Scientist: The helical site on flagellar protein FlgN, from a Clostridiales bacterium, mixes greasy side chains with charged ones. How can a minibinder cover the first kind while satisfying the second?

The target is: MNEEKRTLRDELNRLIEITTHKKQRLQVLHNMTRMQSAAIEQKDIDLLTGYIGEKQRHIDAIDELDQKFLSIYNEEIKAELDSGLFKDRNPEERQLFERLRDEISLIQDIIKEIYDLEKENSQKAKELMEDLKQRIRHIKTGKKGYSAYNKAYSYSDGIYIDQKK

The starting binder, our first reference, is: MSRKDIEELIERVKELVKEYPSSDDPDSRRFKALMKYLLKSAPFFLVDADFAEDEEEAEEVYEDAYEILEYILEALKI

Backbone model:
């Protein structure tokens, strides 16, 4: 493994680069979450579930970025913040601390927006599943000759919104 | 709400999410992905709090973290 540069400026720039990549992933994730909201409103279960795998790939990429961020952050940057020593740094380094702060704040705002939308989507998806279950029961009650249709509508095996054991 | 309270809650939630049963069906994968995402975001509120100018700003950040962590706990029904 090549030894990385160890200057405070280099570490700050690496953290800023990581946050920029994370922000890009979160913006894509936010858009997919909005598309899921639209899919729920259209009662399009195939479209709703079609985003699950792609969102997971972005979440996994964010996890890798976060592990790298925290490893670098905890080496020296956190101590600089806790002690206030960054305020005595030259103007260029102080600007990098401010930029990092701004990027983290933006990222946390996006995460909060995704969280709020995911919470809403989870409730709406739960209601959609219950509505579909009721409609399937009414079809079975009124149409005995449509057993193949009922088998195609057997969705309960694939969807769990609020899991508890 | 203190930083230590949030740190302890994060560790508790990590253990509970780790014990959550896994299934390969699409809805269980969506739910677990959501819980992992929410849990992963909580430590970054601690990083955000490190930049806080005063205790009031830090407390607002801790409240956001607590809200997310409590949602996870409620979803796991503990």
């Amino acid at each position: 493994m090549n030894e990385e540069k160890r200057t405070l400026r280099d570490e700050l720039n690496r953290l800023i680069e990581i946050t920029t990549h994370k922000k890009q992933r979160l913006q894509v994730l936010h858009n997919m979450t909005r598309m899921q909201s639209a899919a729920i409103e259209q009662k399009d279960i195939d479209l709703l579930t079609g985003y699950i795998g792609e969102k997971q790939r972005h979440i996994d990429a964010i996890d890798e970025l976060d592990q790298k961020f925290l490893s670098i952050y905890n080496e020296e940057i956190k101590a600089e913040l806790d002690s206030g020593l960054f305020k005595d740094r030259n103007p260029e380094e102080r600007q990098l601390f401010e930029r990092l702060r701004d990027e983290i704040s933006l990222i946390q705002d996006i995460i909060k927006e995704i969280y709020d939308l995911e919470k809403e989507n989870s409730q709406k998806a739960k209601e959609l599943m219950e509505d579909l279950k009721q409609r399937i029961r009414h079809i079975k009650t009124g149409k005995k000759g449509y057993s193949a249709y009922n088998k195609a509508y057997s969705y309960s095996d694939g969807i769990y919104i609020d899991q508890k054991k | 709400m203190s930083r230590k309270d949030i740190e302890e809650l994060i560790e508790r939630v990590k253990e509970l999410v780790k014990e959550y049963p896994s299934s390969d069906d699409p809805d269980s994968r969506r739910f677990k992905a959501l819980m992992k995402y929410l849990l992963k975001s909580a430590p970054f509120f601690l990083v955000d709090a490190d930049f806080a100018e005063d205790e009031e700003e830090a407390e607002e950040v801790y409240e956001d973290a607590y809200e997310i962590l409590e949602y996870i706990l409620e979803a796991l029904k503990i």

Colleague: It lays its second helix along the site, with the third alongside. All structures and binding outcomes here are computed, not measured. The residues we change are the binder's, and the partners they touch are the target's.

Scientist: Tyr37 touches Leu29, Ile59, Ile111 and Ile114; Val47 touches Phe69, Tyr73 and Ile104; Asp48 meets Ile104. Does changing Tyr37 to Leu, Val47 to Lys and Asp48 to Asn hurt binding?

Colleague: No, predicted binding is essentially unchanged, so the reference stays. The binder sits differently, though, with Leu37 on Ile45 and Leu132 and Lys47 hydrogen-bonding to Gln56, so this says little about the original contacts.

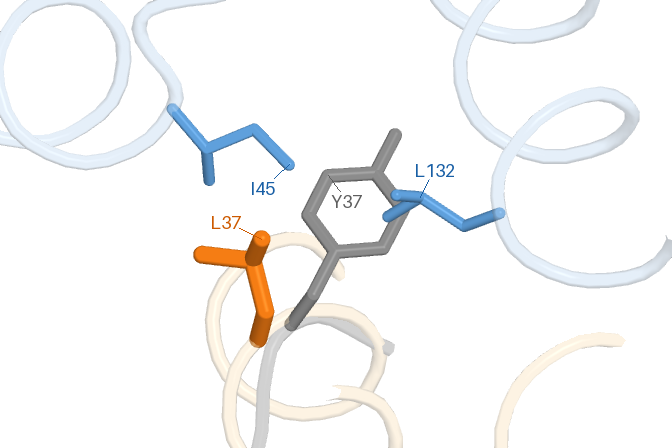
Tyr37 to Leu, with the old binder laid onto the new pose, the old side chain gray, the new orange, and target Ile45 and Leu132 blue. Here and below, any dashes link polar atoms that lie close in one sampled model; the discussion ignores those that don't recur across predictions.

Scientist: Arg3 lies near Lys78, Ser28 has no lasting partner, and Tyr71 rests on Tyr115 and Lys119. Evaluate Arg3 to His, Ser28 to Glu and Tyr71 to Met.

Colleague: Predicted affinity decreases. Met71 keeps only Tyr115, and the binder shifts, losing contacts with target Thr49 and Ile52. Losing the ring may outweigh any relief of repulsion at Lys78.

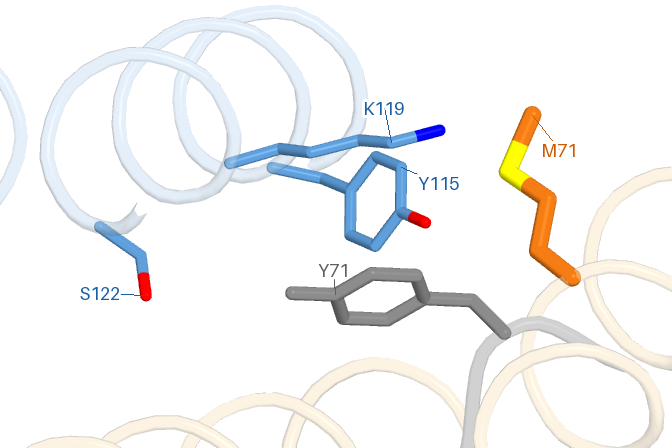
Tyr71 to Met, with target Tyr115, Lys119 and Ser122.

Scientist: Val47 sits against Phe69, Tyr73 and Ile104, and loop residue Glu53 pairs with Arg101. Do Val47 to Ile and Glu53 to Asp push affinity up or down?

Colleague: Neither direction, the prediction suggests. Ile47 retains both aromatic partners and Asp53 keeps the salt bridge, so the chemistry is probably too similar to matter.

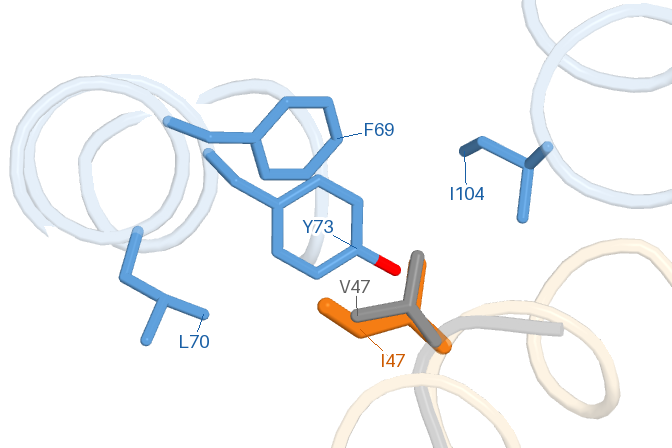
Val47 to Ile, with target Phe69, Tyr73 and Ile104.

Scientist: Arg29 leans on Ile52. Asp50 hydrogen-bonds to Tyr73 and pairs with Lys78, near Asp82. Do Arg29 to Lys and Asp50 to Asn hurt?

Colleague: Yes, predicted binding is far weaker. The binder adopts another pose, with Asn50 on Ile59 and Lys29 unengaged. A neutral amide cannot form a salt bridge, which may remove an anchor.

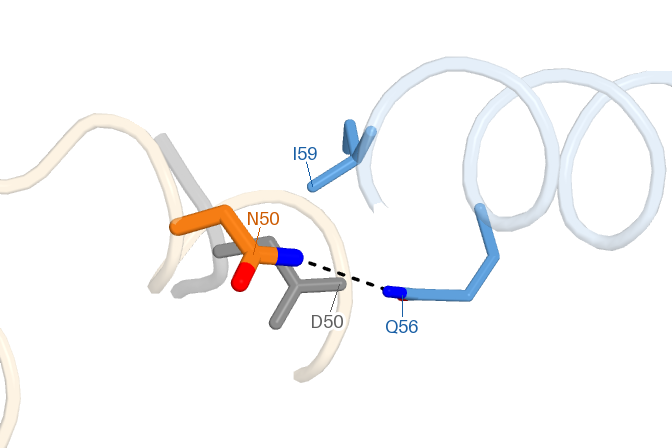
Asp50 to Asn, with the old binder laid onto the new pose, beside target Gln56 and Ile59.

Scientist: Loop residue Pro21 has no regular partner, and Asp48 touches Ile104. Evaluate Pro21 to Asp with Asp48 to Glu.

Colleague: Modelled affinity increases, and this candidate becomes the reference. Glu48 touches Gln108 as well as Ile104, plausibly through its extra length. Asp21 makes no steady contact, but an indirect contribution remains possible.

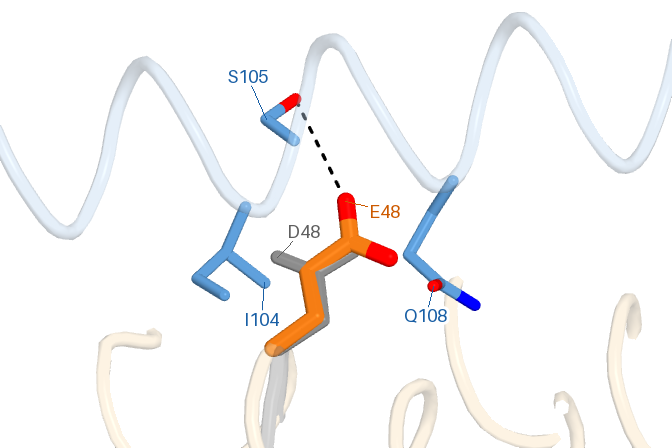
Asp48 to Glu, with target Ile104, Ser105 and Gln108.

Scientist: Midway along the second helix, Lys40 pairs with Asp63, and Phe44 lies against Asp66, Phe69 and Leu70. Which way do Lys40 to His and Phe44 to Asn move affinity?

Colleague: Far down, in the prediction. The binder shifts, His40 hydrogen-bonds to the target's backbone, and Asn44 only grazes the surface. A small polar group probably covers Phe69 and Leu70 poorly, and the Asp63 salt bridge is gone too.

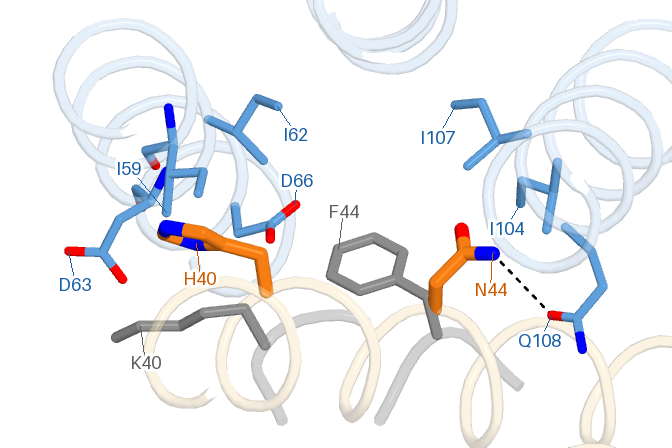
Phe44 to Asn and Lys40 to His, with target Ile59, Asp63, Asp66 and Gln108.

Scientist: Ser41 touches Ile111, Phe44 covers that same patch, and Glu67 meets Tyr115 and pairs with Lys119. Do Ser41 to Gly, Phe44 to Pro and Glu67 to Phe hurt?

Colleague: Yes, computed binding suffers greatly. In a shifted pose, Gly41 and Pro44 hardly reach the target, and Phe67 finds no stable partner. Glycine and proline both tend to destabilize helices, which may compound the lost contacts.

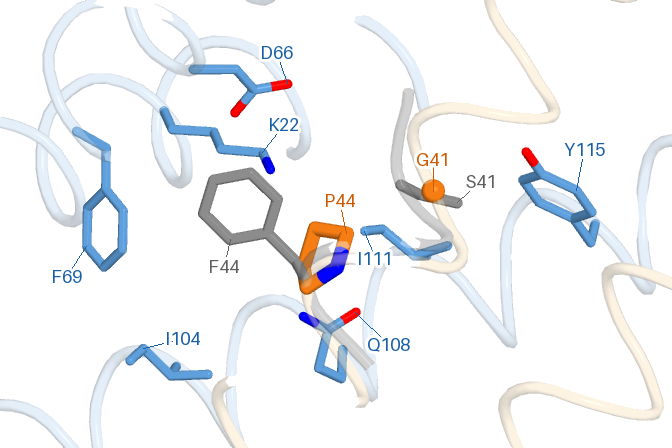
Phe44 to Pro and Ser41 to Gly, with target Phe69, Gln108 and Ile111.

Scientist: Loop residue Tyr20 lacks a steady contact, while Lys40 pairs with Asp63. Evaluate Tyr20 to Thr with Lys40 to Trp.

Colleague: Affinity is predicted to decrease. Trp40 lies on Ile59 and hydrogen-bonds to Asp63, but the binder moves and its Arg30 leaves Ile52. The bulky ring may be hard to accommodate.

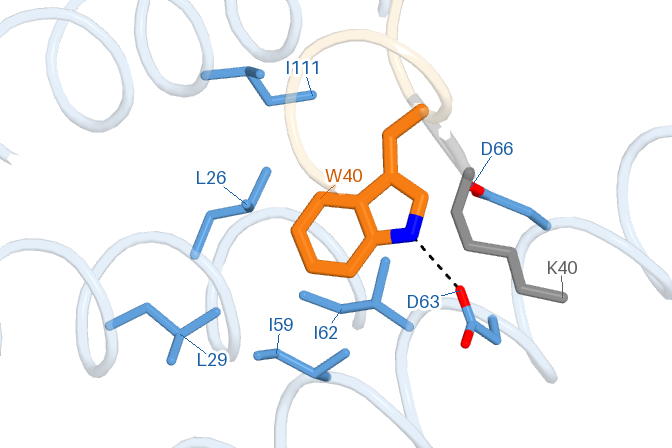
Lys40 to Trp, with target Ile59, Ile62 and Asp63.

Scientist: Asp50 holds Tyr73 and Lys78, Asp64 pairs with Lys112, and Glu74 has no settled partner. I'd welcome your opinion on Asp50 to Tyr, Asp64 to Gln and Glu74 to Thr: up or down?

Colleague: Predicted affinity goes sharply down. The binder cannot be placed reliably, so there are no new contacts to explain it. Removing acids that face target lysines is a plausible cause.

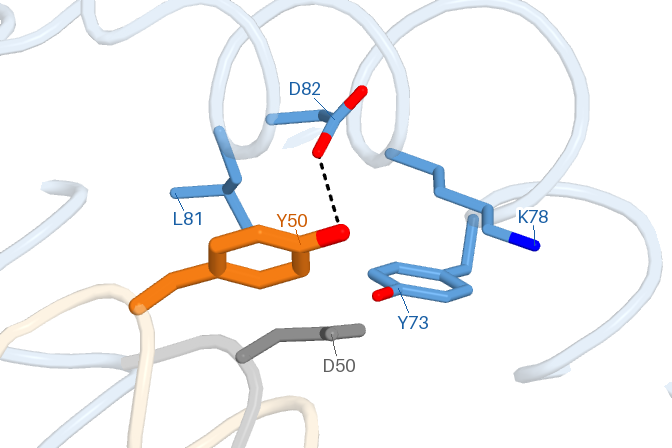
Asp50 to Tyr, with target Tyr73, Lys78, Leu81 and Asp82.

Scientist: Arg30 touches Ile52 and pairs with Glu118; Val47 meets Phe69, Tyr73 and Ile104. Do Arg30 to Met and Val47 to Ile hurt?

Colleague: No, they help predicted binding, and both enter the reference. Met30 nestles among Leu48, Ile52, Asn121 and Ala125, while Ile47 keeps the aromatics. The binder shifts, and its Asp25, Pro26 and Asp27 gain contacts. Methionine's flexible nonpolar chain probably suits that greasy patch. Ile47 also appears in an earlier neutral candidate, which points toward Met30 without isolating it.

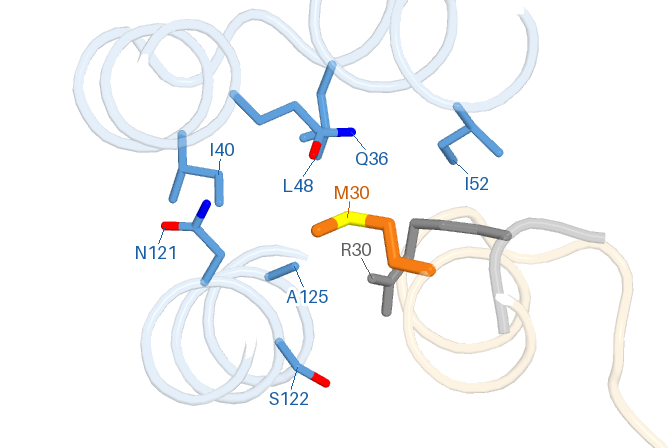
Arg30 to Met, with target Leu48, Ile52, Asn121 and Ala125.

Scientist: Arg29 now skims Thr49 and Ile52, Leu34 touches Glu118, and Leu38 touches Tyr115. Evaluate Arg29 to Lys, Leu34 to Gln and Leu38 to Met.

Colleague: Computed affinity decreases. Gln34 hydrogen-bonds to Glu118 and Met38 spans Tyr115 and Glu118, but those recent gains at binder positions 25 to 27 disappear. The new hydrogen bond may not repay the cost of taking polar groups out of water.

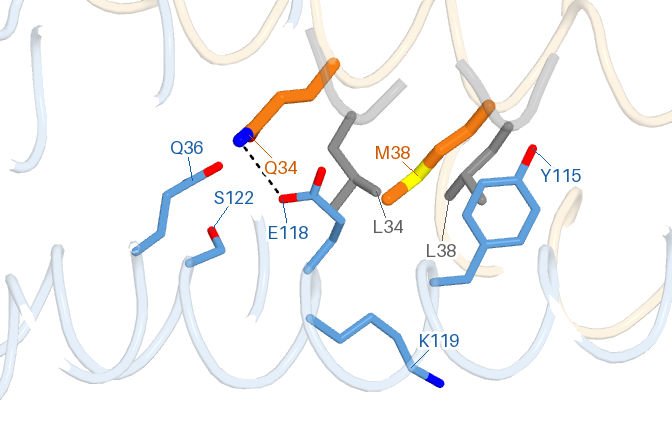
Leu34 to Gln and Leu38 to Met, with target Tyr115 and Glu118.

Scientist: Tyr37 now rests on Leu26 and Ile111, and Asp50 still holds Tyr73 and Lys78. Do Tyr37 to Val and Asp50 to Trp push affinity up or down?

Colleague: Down, as modelled. The pose shifts, with Val37 on Ile59 and Trp50 on Leu81 and Asp82. That packing seems not to replace the aspartate's polar bonds, though valine's small size could also matter.

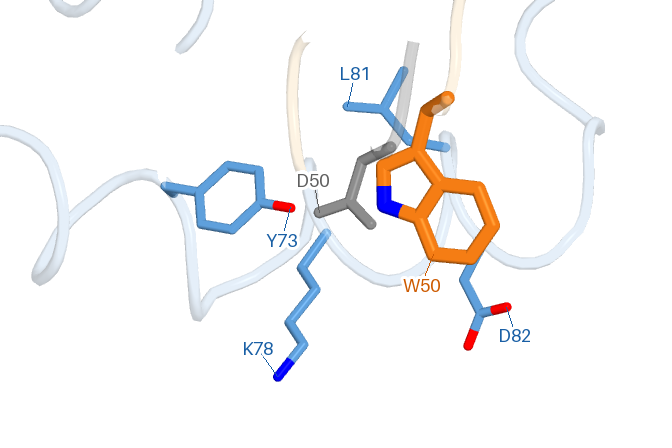
Asp50 to Trp, with target Tyr73, Lys78, Leu81 and Asp82.

Scientist: Tyr37 touches Leu26 and Ile111. On the third helix, Ile68 touches Tyr115 and Ala75 has no lasting contact. Do Tyr37 to Leu, Ile68 to Met and Ala75 to Arg hurt?

Colleague: No, predicted binding improves, making this the reference. Leu37 fits against Leu29, Ile59 and Ile114, and Met68 reaches Lys112 as well as Tyr115. Better nonpolar fit may outweigh placing Arg75 near the like-charged Lys126. No single change earns the credit, and Leu37 brings no net gain in the first candidate's different setting.

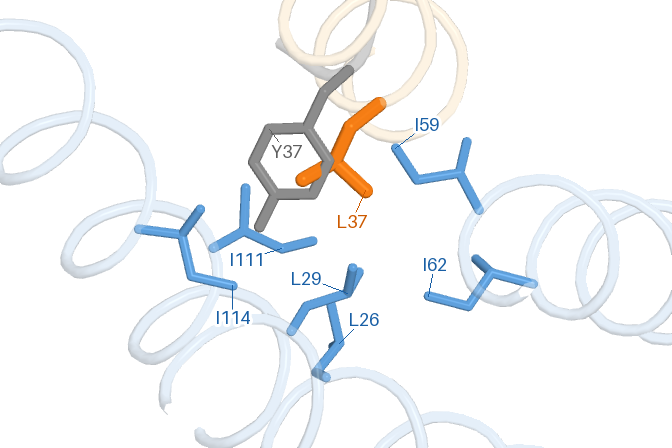
Tyr37 to Leu, with target Leu26, Leu29, Ile59, Ile111 and Ile114.

Scientist: Leu38 lies on Tyr115, and Lys40 pairs with Asp63. Evaluate Leu38 to Phe with Lys40 to Gln.

Colleague: There is no discernible effect on predicted affinity, so the reference stands. Phe38 touches Ile114, Tyr115 and Glu118, while Gln40 stays on Asp63 and hydrogen-bonds to Asp66. These contacts may offset the lost salt bridge.

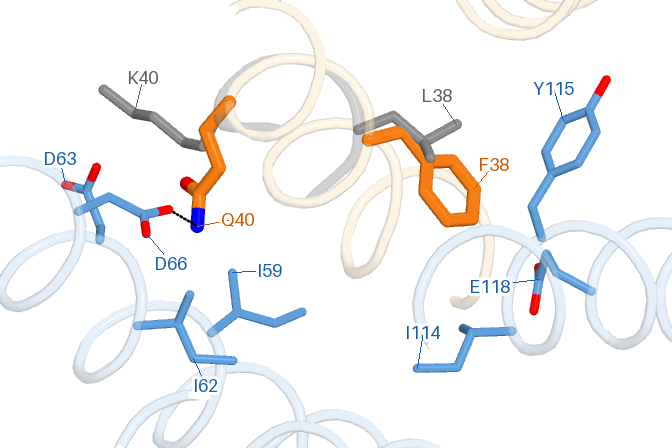
Leu38 to Phe and Lys40 to Gln, with target Asp63, Asp66, Ile114 and Tyr115.

Scientist: Lys36 pairs with Asp60, and Phe44 touches Asp66, Phe69, Leu70 and Gln108. Which way do Lys36 to Asn and Phe44 to Ile move affinity?

Colleague: Neither way, it seems from the prediction. Asn36 loses the salt bridge, but Ile44 still covers Asp66, Phe69 and Leu70. Set beside asparagine and proline, this suggests that position 44 needs hydrophobic bulk compatible with a helix, though not necessarily a ring.

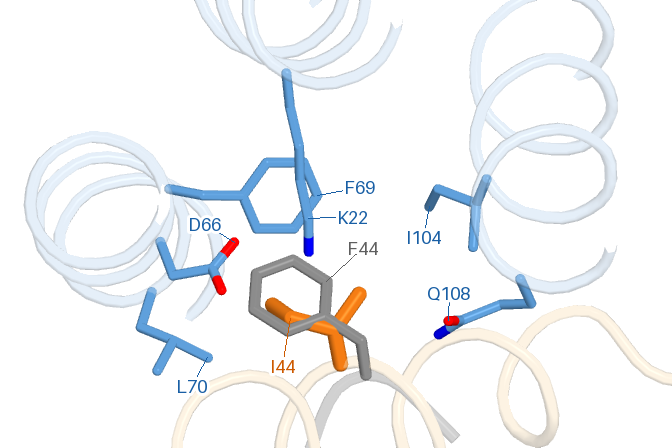
Phe44 to Ile, with target Asp66, Phe69, Leu70 and Gln108.

Scientist: Pro26 rests on Thr49. Glu67 touches Tyr115 and pairs with Lys119, near Asp116. Do Pro26 to Ala and Glu67 to Arg hurt?

Colleague: Yes, they hurt modelled binding. Both new side chains merely brush the target. Reversing the charge removes the Lys119 salt bridge, and alanine offers less surface, so either could be responsible.

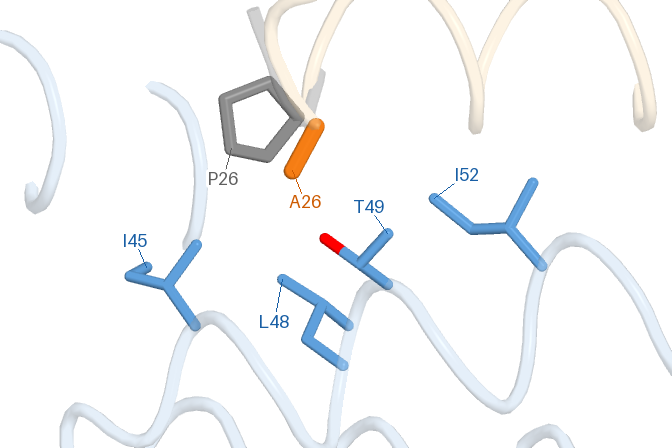
Pro26 to Ala, with target Leu48, Thr49 and Ile52.

Scientist: Arg29 touches Ile52, while Leu76 and Ile78, at the binder's tail, lack steady partners. Evaluate Arg29 to Lys, Leu76 to Met and Ile78 to Glu.

Colleague: Expected affinity is about the same, and the reference stays. Lys29 keeps Ile52, Met76 remains unengaged, and Glu78 pairs with Lys126. A salt bridge at a presumably mobile chain end may be worth little.

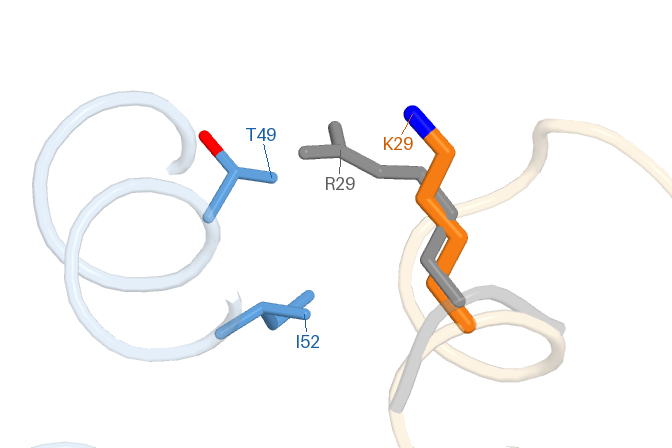
Arg29 to Lys, with target Thr49 and Ile52.

Scientist: Leu37 contacts Leu29, Ile59 and Ile114, Asp64 pairs with Lys112, and Arg75 sits near Lys126. Do Leu37 to Met, Asp64 to Asn and Arg75 to Gln push affinity up or down?

Colleague: Down, by prediction. Met37 touches Ile114 and Tyr115 but leaves Leu29 and Ile59, and neither Asn64 nor Gln75 holds a partner. The lost packing and salt bridge probably outweigh the reduced repulsion.

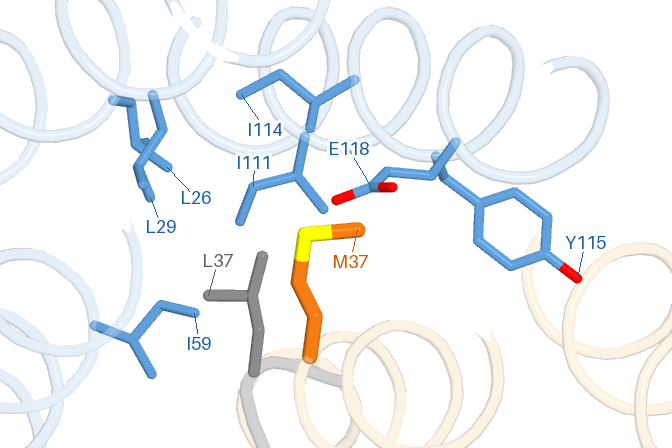
Leu37 to Met, with target Leu29, Ile59, Ile114 and Tyr115.

Scientist: Which candidate is best overall?

Colleague: The one carrying Pro21 to Asp, Arg30 to Met, Tyr37 to Leu, Val47 to Ile, Asp48 to Glu, Ile68 to Met and Ala75 to Arg. It is predicted to bind far better than the start, with a confidently modelled interface.

Its sequence is: MSRKDIEELIERVKELVKEYDSSDDPDSRMFKALMKLLLKSAPFFLIEADFAEDEEEAEEVYEDAYEMLEYILERLKI

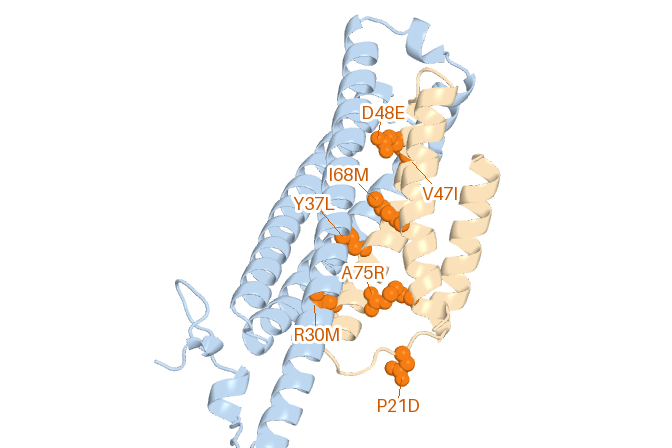
The final complex, with the target pale blue, the binder pale orange, and side chains that differ from the start as orange spheres.

Scientist: So what does this target want from a binder?

Colleague: The predictions favor a nonpolar face along the second helix: Met30 against Leu48 and Ile52, Leu37 against Leu29, Ile59 and Ile114, and Phe or Ile at 44 against Phe69 and Leu70. Binder Ile47 and Phe51 extend that face, though Phe51 is never varied. Binder Leu38, Met68 and Tyr71 gather around target Tyr115.

They also favor acids at binder positions 50, 64 and 67, facing Lys78, Lys112 and Lys119, and possibly glutamate's reach at 48. The salt bridges from binder Lys36 and Lys40 look more replaceable. Because the changes come in groups, these assignments are inferences, but the predictions argue against removing those acids, putting tryptophan at 40, or giving position 44 a small polar or helix-breaking residue.